The target is a response regulator receiver domain-containing protein from Stappiaceae.

Target sequence: MQVYIIEDDMAVSDALSVLLEELGHQTVCFDDGEAFLDAARPGAGDMVIVDLGLPGIGGEEVVRQLESEQNPARFIVISGRSRTMIDRSLPVSRDDIVVLRKPLSLPSLVAHLN

Starting nanobody, numbered sequentially along the chain: QVQLQESGGGLVQAGGSLRLSCAASGSITSSNAMGWYRQAPGKEREFVAAILNADLLLYADSVKGRFTISRDNAKNTVYLQMNSLKPEDTAVYYCAVLVRSGGGYSYWGQGTQVTVSS

All structures here, and all judgments of whether binding rises, falls or holds steady, are computed rather than measured.

What do tryptophan in place of the binder's Asp55 and isoleucine in place of Leu98 do? Asp55, in CDR2, forms a backbone hydrogen bond with target Leu106, and Leu98, in CDR3, touches target Val18.

The pair is predicted to be tolerated, and the starting design remains the baseline. Ile98 still meets Val18, while Trp55 lies against target Pro103 and Leu104 without the hydrogen bond, so gains and losses may cancel.

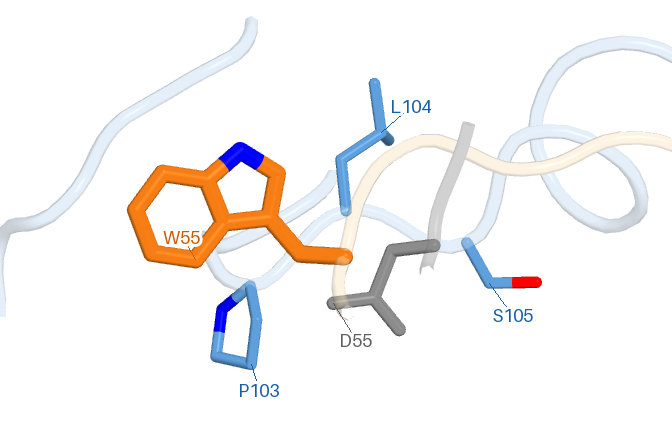
Tryptophan in place of Asp55 near target Pro103, Leu104 and Ser105, with the old side chain gray, the new orange and the target's residues blue. Only one of the repeated predictions is pictured each time, with dashes for its possible hydrogen bonds; the text goes by what most predictions agree on, which may be fewer bonds.

How does a candidate fare with isoleucine in place of Leu52, methionine in place of Leu58 and glycine in place of Ser101? Leu52 touches target Ala11 and Ala15, Leu58 touches target Leu19, Leu23 and Leu106, and Ser101 has no consistent partner.

It ranks lower. No reliable binding pose emerges, so the responsible substitution is unknown.

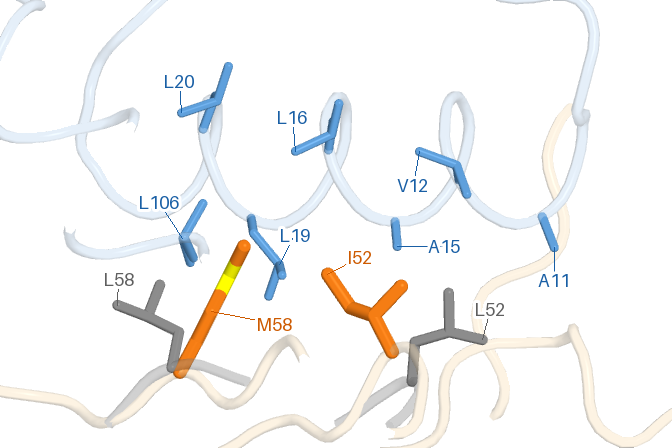
Ile52 and Met58 overlaid on the baseline pose, near target Ala11, Ala15, Leu19 and Leu106.

What about tyrosine in place of Asp55, whose backbone bonds to target Leu106?

Predicted affinity is much higher, and this becomes the baseline. Tyr55 preserves the bond and rests against target Pro103 and Ser105. Aromatic rings pair well with proline, which probably helps.

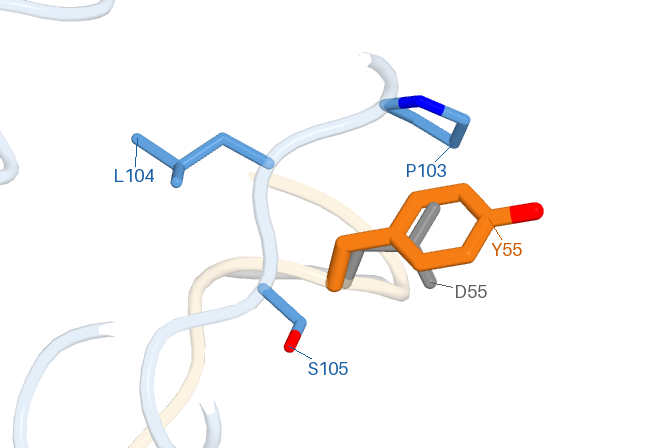
Tyrosine in place of Asp55, beside target Pro103, Leu104 and Ser105.

How does arginine in place of Tyr55 compare, at that contact with target Pro103 and Ser105?

The predicted effect is negative. Arg55 keeps those contacts and the backbone bond, even adding target Leu104, while binder Tyr105 leaves target Val18. A flexible, charged chain may suit this loop less than a flat ring.

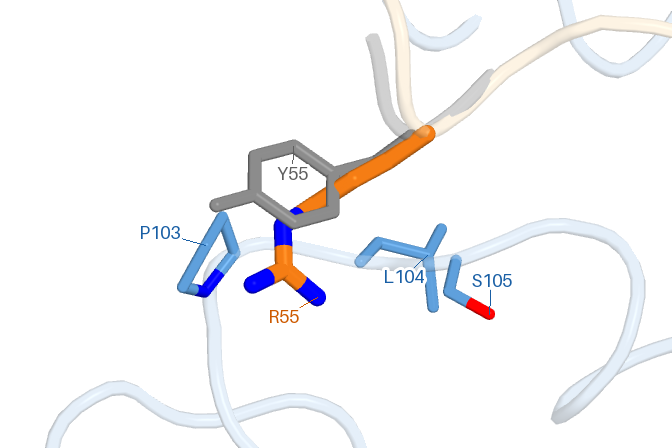
Arginine in place of Tyr55, beside target Pro103, Leu104 and Ser105.

What follows from valine in place of Leu98, which touches target Val18?

The substitution is computed to be favorable and is carried forward. Val98 meets both Asp14 and Val18 of the target, although binder Arg100 loses its salt bridge to Asp14 and its contact with target Cys29. The shorter side chain may sit more snugly against the helix.

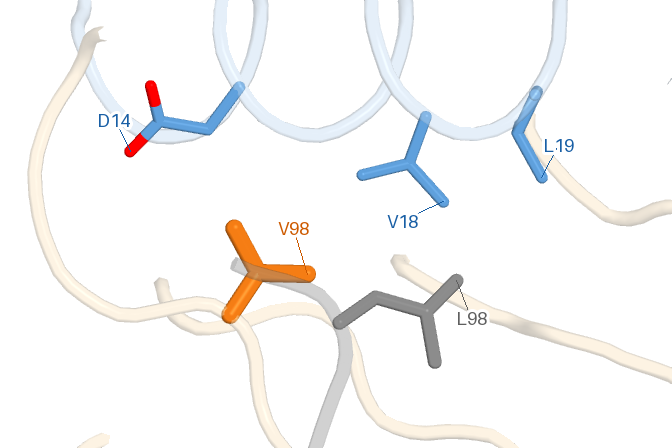
Valine in place of Leu98, near target Asp14, Val18 and Leu19.

What happens with threonine in place of Leu56, which lies against target Leu104 and Leu106?

This is predicted to be severely damaging, and no trustworthy pose is found. Threonine is smaller and more polar, and probably cannot cover this hydrophobic patch.

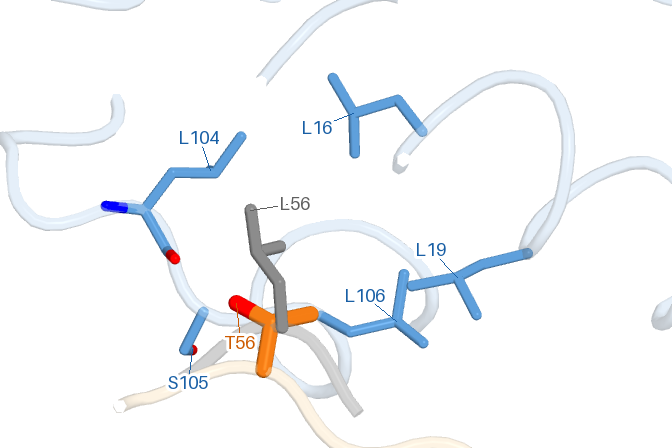
Thr56 overlaid on the baseline pose, near target Leu16, Leu104 and Leu106.

What do leucine in place of Ala50 and glutamine in place of Val99 bring? Ala50 only grazes target Leu19, as Val99 does target Asp14.

Together they are predicted to be advantageous, and both join the baseline. Leu50 reaches target Val18 and Leu19, while Gln99 stays marginal. Filling hydrophobic space at position 50 is a plausible reason, though neither substitution is tested alone.

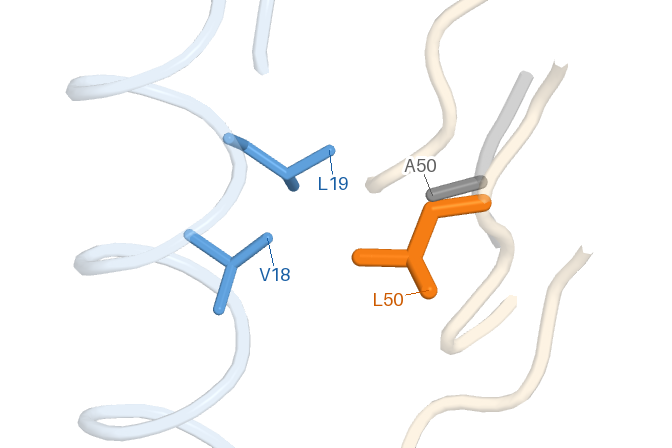
Leucine in place of Ala50, near target Val18 and Leu19.

Where does a candidate land with glutamine in place of Tyr55 and phenylalanine in place of Leu58? Tyr55 holds the target's Pro103 to Leu106 stretch, and Leu58 meets target Leu19, Leu23 and Leu106.

It ranks far lower. Gln55 retains only Pro103, losing the backbone bond. Phe58 extends to target Pro107 and Val110, while binder Leu50 loses Val18 and Leu19. Either substitution could be responsible.

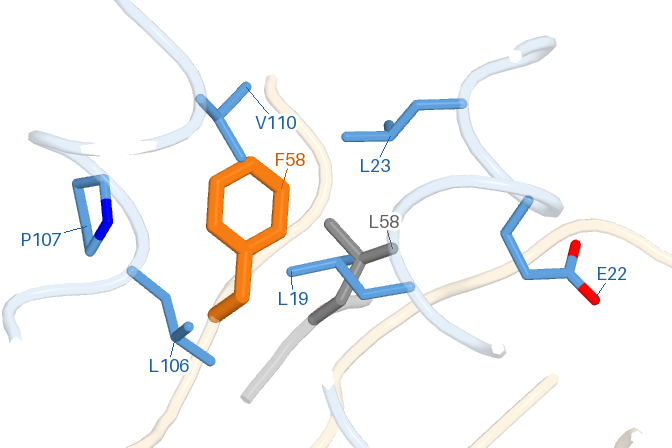
Phenylalanine in place of Leu58, near target Leu19, Leu23, Leu106, Pro107 and Val110.

And phenylalanine in place of Leu58 alone, among those same target leucines?

Predicted affinity is again much lower, so this substitution suffices for a large loss. Phe58 adds Pro107 and Val110, but binder Leu50 slips from Val18 and Leu19 to target Ala15, which binder Leu52 loses. The bulky ring seems to disturb its neighbors' packing.

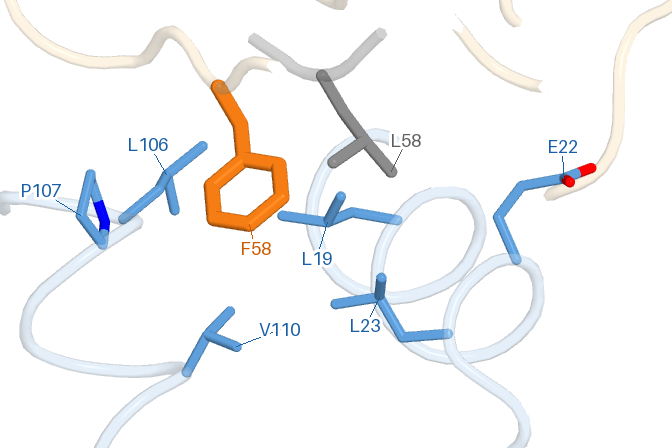
Phenylalanine alone in place of Leu58, near target Leu19, Leu23, Leu106, Pro107 and Val110.

What comes of phenylalanine in place of Leu56 and arginine in place of Ser101? Leu56 now touches target Ser105 and Leu106, and Ser101 hydrogen-bonds to target Asp14 through backbone and side chain.

The predicted effect is strongly negative. Phe56 trades Leu106 for target Leu16 and Leu104, and Arg101 keeps only the backbone bond. Crowding at 56, the lost bond or both may be to blame.

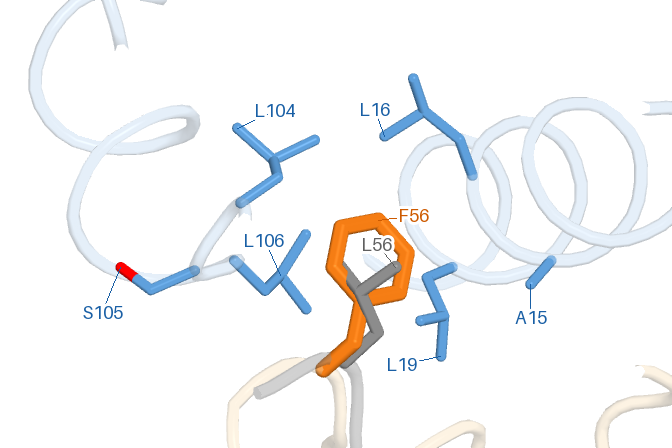
Phenylalanine in place of Leu56, near target Leu16, Leu104, Ser105 and Leu106.

What about asparagine in place of Ser31, isoleucine in place of Leu56 and histidine in place of Tyr59? Ser31, in CDR1, brushes target Ala11, Leu56 meets target Ser105 and Leu106, and Tyr59 has no stable contact.

The candidate ranks higher and becomes the baseline. Asn31 settles against Ala11, Ile56 moves to target Leu16 and Leu104, and framework Phe47 gains target Leu19. His59 still lacks a partner. Closer packing may explain the gain, but no single substitution can be credited.

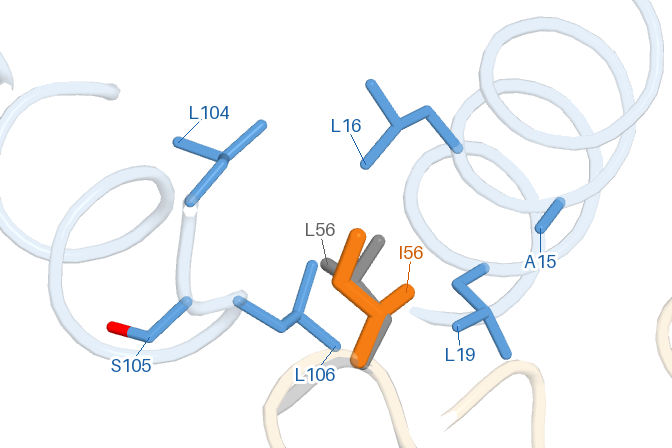
Isoleucine in place of Leu56, near target Leu16, Leu104, Ser105 and Leu106.

What is the effect of alanine in place of Asn32 and methionine in place of Leu57? Asn32 skims target Ala11, and Leu57 skims target Leu19 and Leu106.

The pair is computed to be unfavorable. Both new residues make the same faint contacts, so the interface offers no explanation.

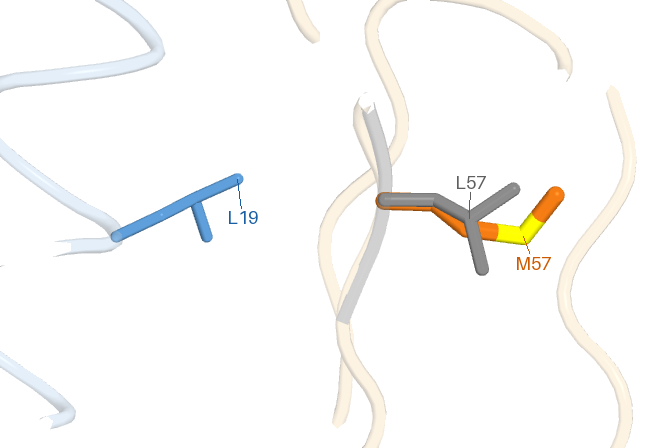
Methionine in place of Leu57, near target Leu19.

How do glutamate in place of Leu52, leucine in place of Ile56 and glycine in place of Arg100 fare? On the target, Leu52 covers Ala11, Val12 and Ala15, and Ile56 meets Leu16 and Leu104. Arg100 touches Asp14 and Val18, bonds to Asp14 through its backbone and forms a salt bridge with Glu21.

The candidate ranks far lower, with no dependable pose. Earlier baselines carry Leu56, so likelier causes are placing a charge on a nonpolar patch and removing the arginine side chain.

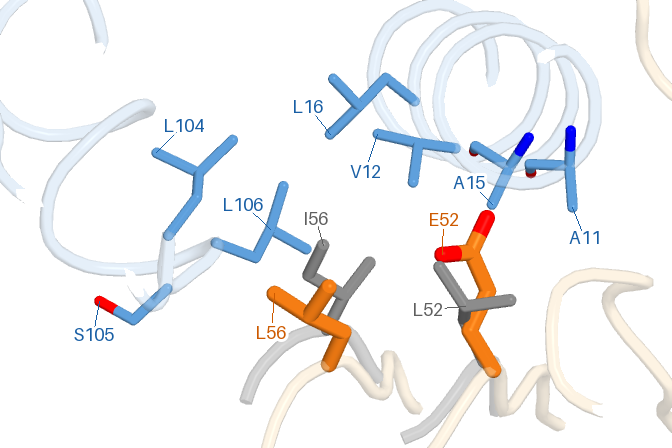
Glu52 and Leu56 overlaid on the baseline pose, near target Ala11, Val12, Ala15, Leu16 and Leu104.

What results from tyrosine in place of both Leu50 and Arg100? Leu50 touches target Val18 and Leu19, and Arg100 spans target Asp14, Val18 and Glu21.

Predicted affinity is much lower, and the pose shifts. Tyr50 keeps leucine's partners, while Tyr100 retains the backbone bond and meets target Met10 but cannot form the salt bridge. Binder Ile56 and Val98 lose Leu16 and Val18, respectively. Added bulk and lost charge may both contribute.

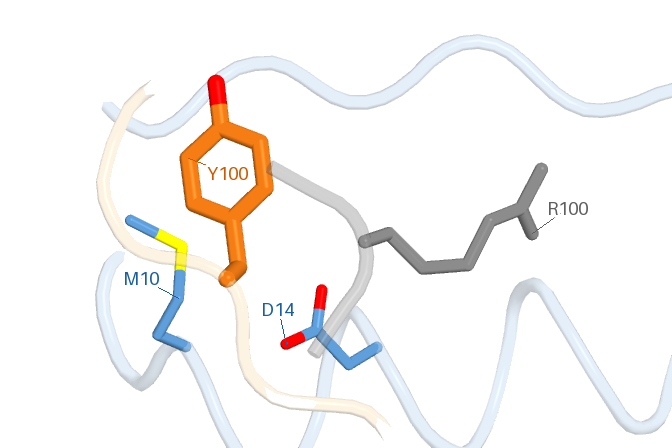
Tyrosine in place of Arg100, near target Met10 and Asp14, with the old binder overlaid on the new pose.

What happens with isoleucine in place of Leu50, phenylalanine in place of Leu57 and arginine in place of the binder's Tyr105? Leu50 meets target Val18 and Leu19, Leu57 brushes target Leu19 and Leu106, and Tyr105 touches Val18.

The combination is predicted to be very damaging. Ile50 keeps its partners, Phe57 grazes only Leu106, and Arg105 has no steady contact. Binder Phe47 and Ile56 lose target Leu19 and Leu16, respectively, suggesting looser hydrophobic packing, although framework Tyr37 gains a hydrogen bond to target Glu22.

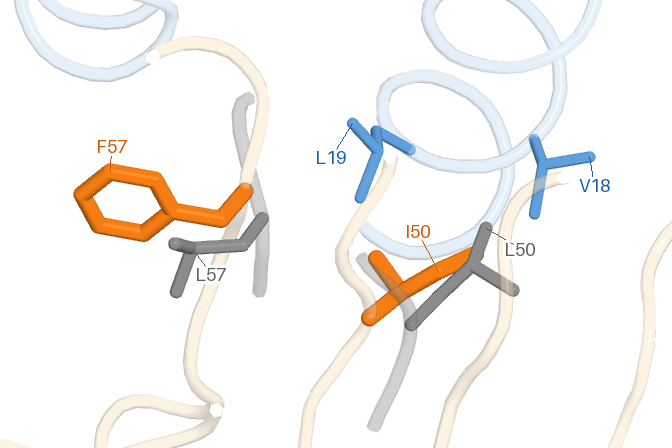
Ile50 and Phe57 in place of leucines, near target Val18 and Leu19.

What does asparagine in place of the binder's Tyr105 do, where the ring touches target Val18?

It is predicted to be tolerated, and the baseline stands. Asn105 hardly reaches Val18, so that contact appears dispensable.

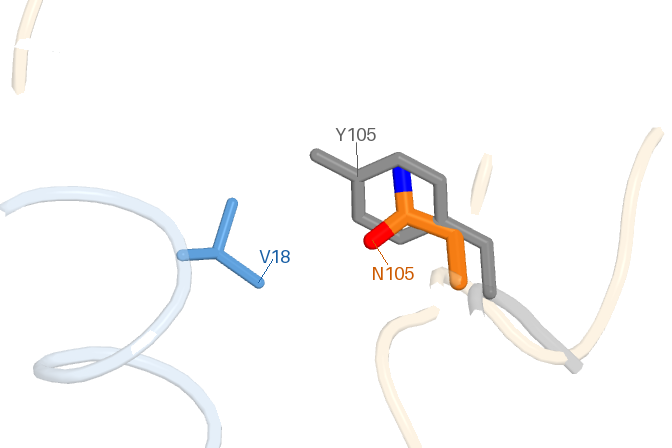
Asparagine in place of binder Tyr105, near target Val18.

What about leucine in place of Tyr55 and phenylalanine in place of Ile56? Tyr55 meets target Pro103 and Ser105 and bonds to Leu106, while Ile56 touches target Leu16 and Leu104.

The pair is computed to be highly unfavorable. Leu55 preserves tyrosine's contacts, and Phe56 spreads onto target Ala15, Leu19, Ser105 and Leu106 as well, while binder Phe47 loses Leu19. Both Phe56 candidates rank far lower, hinting at crowding, but each carries another substitution.

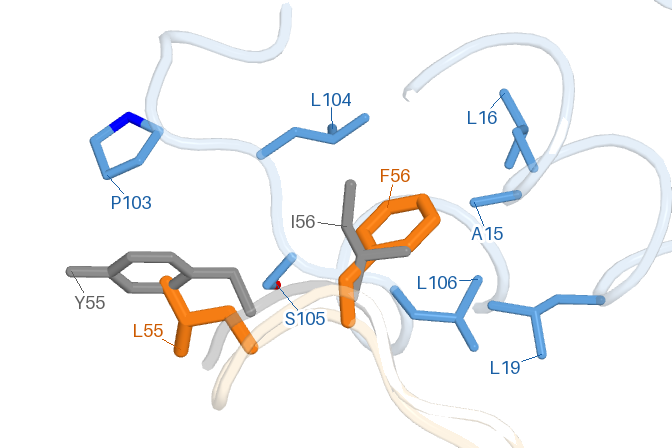
Leu55 and Phe56 in place of Tyr55 and Ile56, near target Leu16, Leu19 and Pro103 to Leu106.

The best design overall ranks far higher than the start and has a confidently predicted interface. It carries Asn31, Leu50, Tyr55, Ile56, His59, Val98 and Gln99.

Final sequence: QVQLQESGGGLVQAGGSLRLSCAASGSITSNNAMGWYRQAPGKEREFVALILNAYILLHADSVKGRFTISRDNAKNTVYLQMNSLKPEDTAVYYCAVVQRSGGGYSYWGQGTQVTVSS

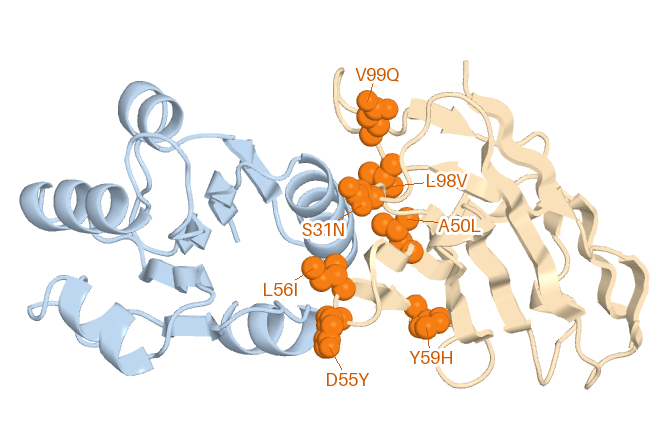
The final complex, target pale blue and binder pale orange, with side chains that differ from the start as orange spheres.

For this target, the predictions favor an interface carried mainly by CDR2. Tyrosine at binder position 55 lies against target Pro103 and Ser105, with its backbone bonded to Leu106. Medium-sized aliphatic side chains cover the hydrophobic surface: Leu50 on target Val18 and Leu19, Leu52 on Ala11, Val12 and Ala15, Ile56 on Leu16 and Leu104, and Leu58 on Leu19, Leu23 and Leu106. In CDR3, compact Val98 sits against target Asp14 and Val18, and positively charged Arg100 pairs with target Glu21.

The predictions disfavor arginine at 55, threonine at 56 and phenylalanine at 58. Less certainly, because these come only in combinations, they argue against phenylalanine at 56, glutamate at 52 and removing Arg100. A larger side chain that touches more of the target does not necessarily raise predicted affinity.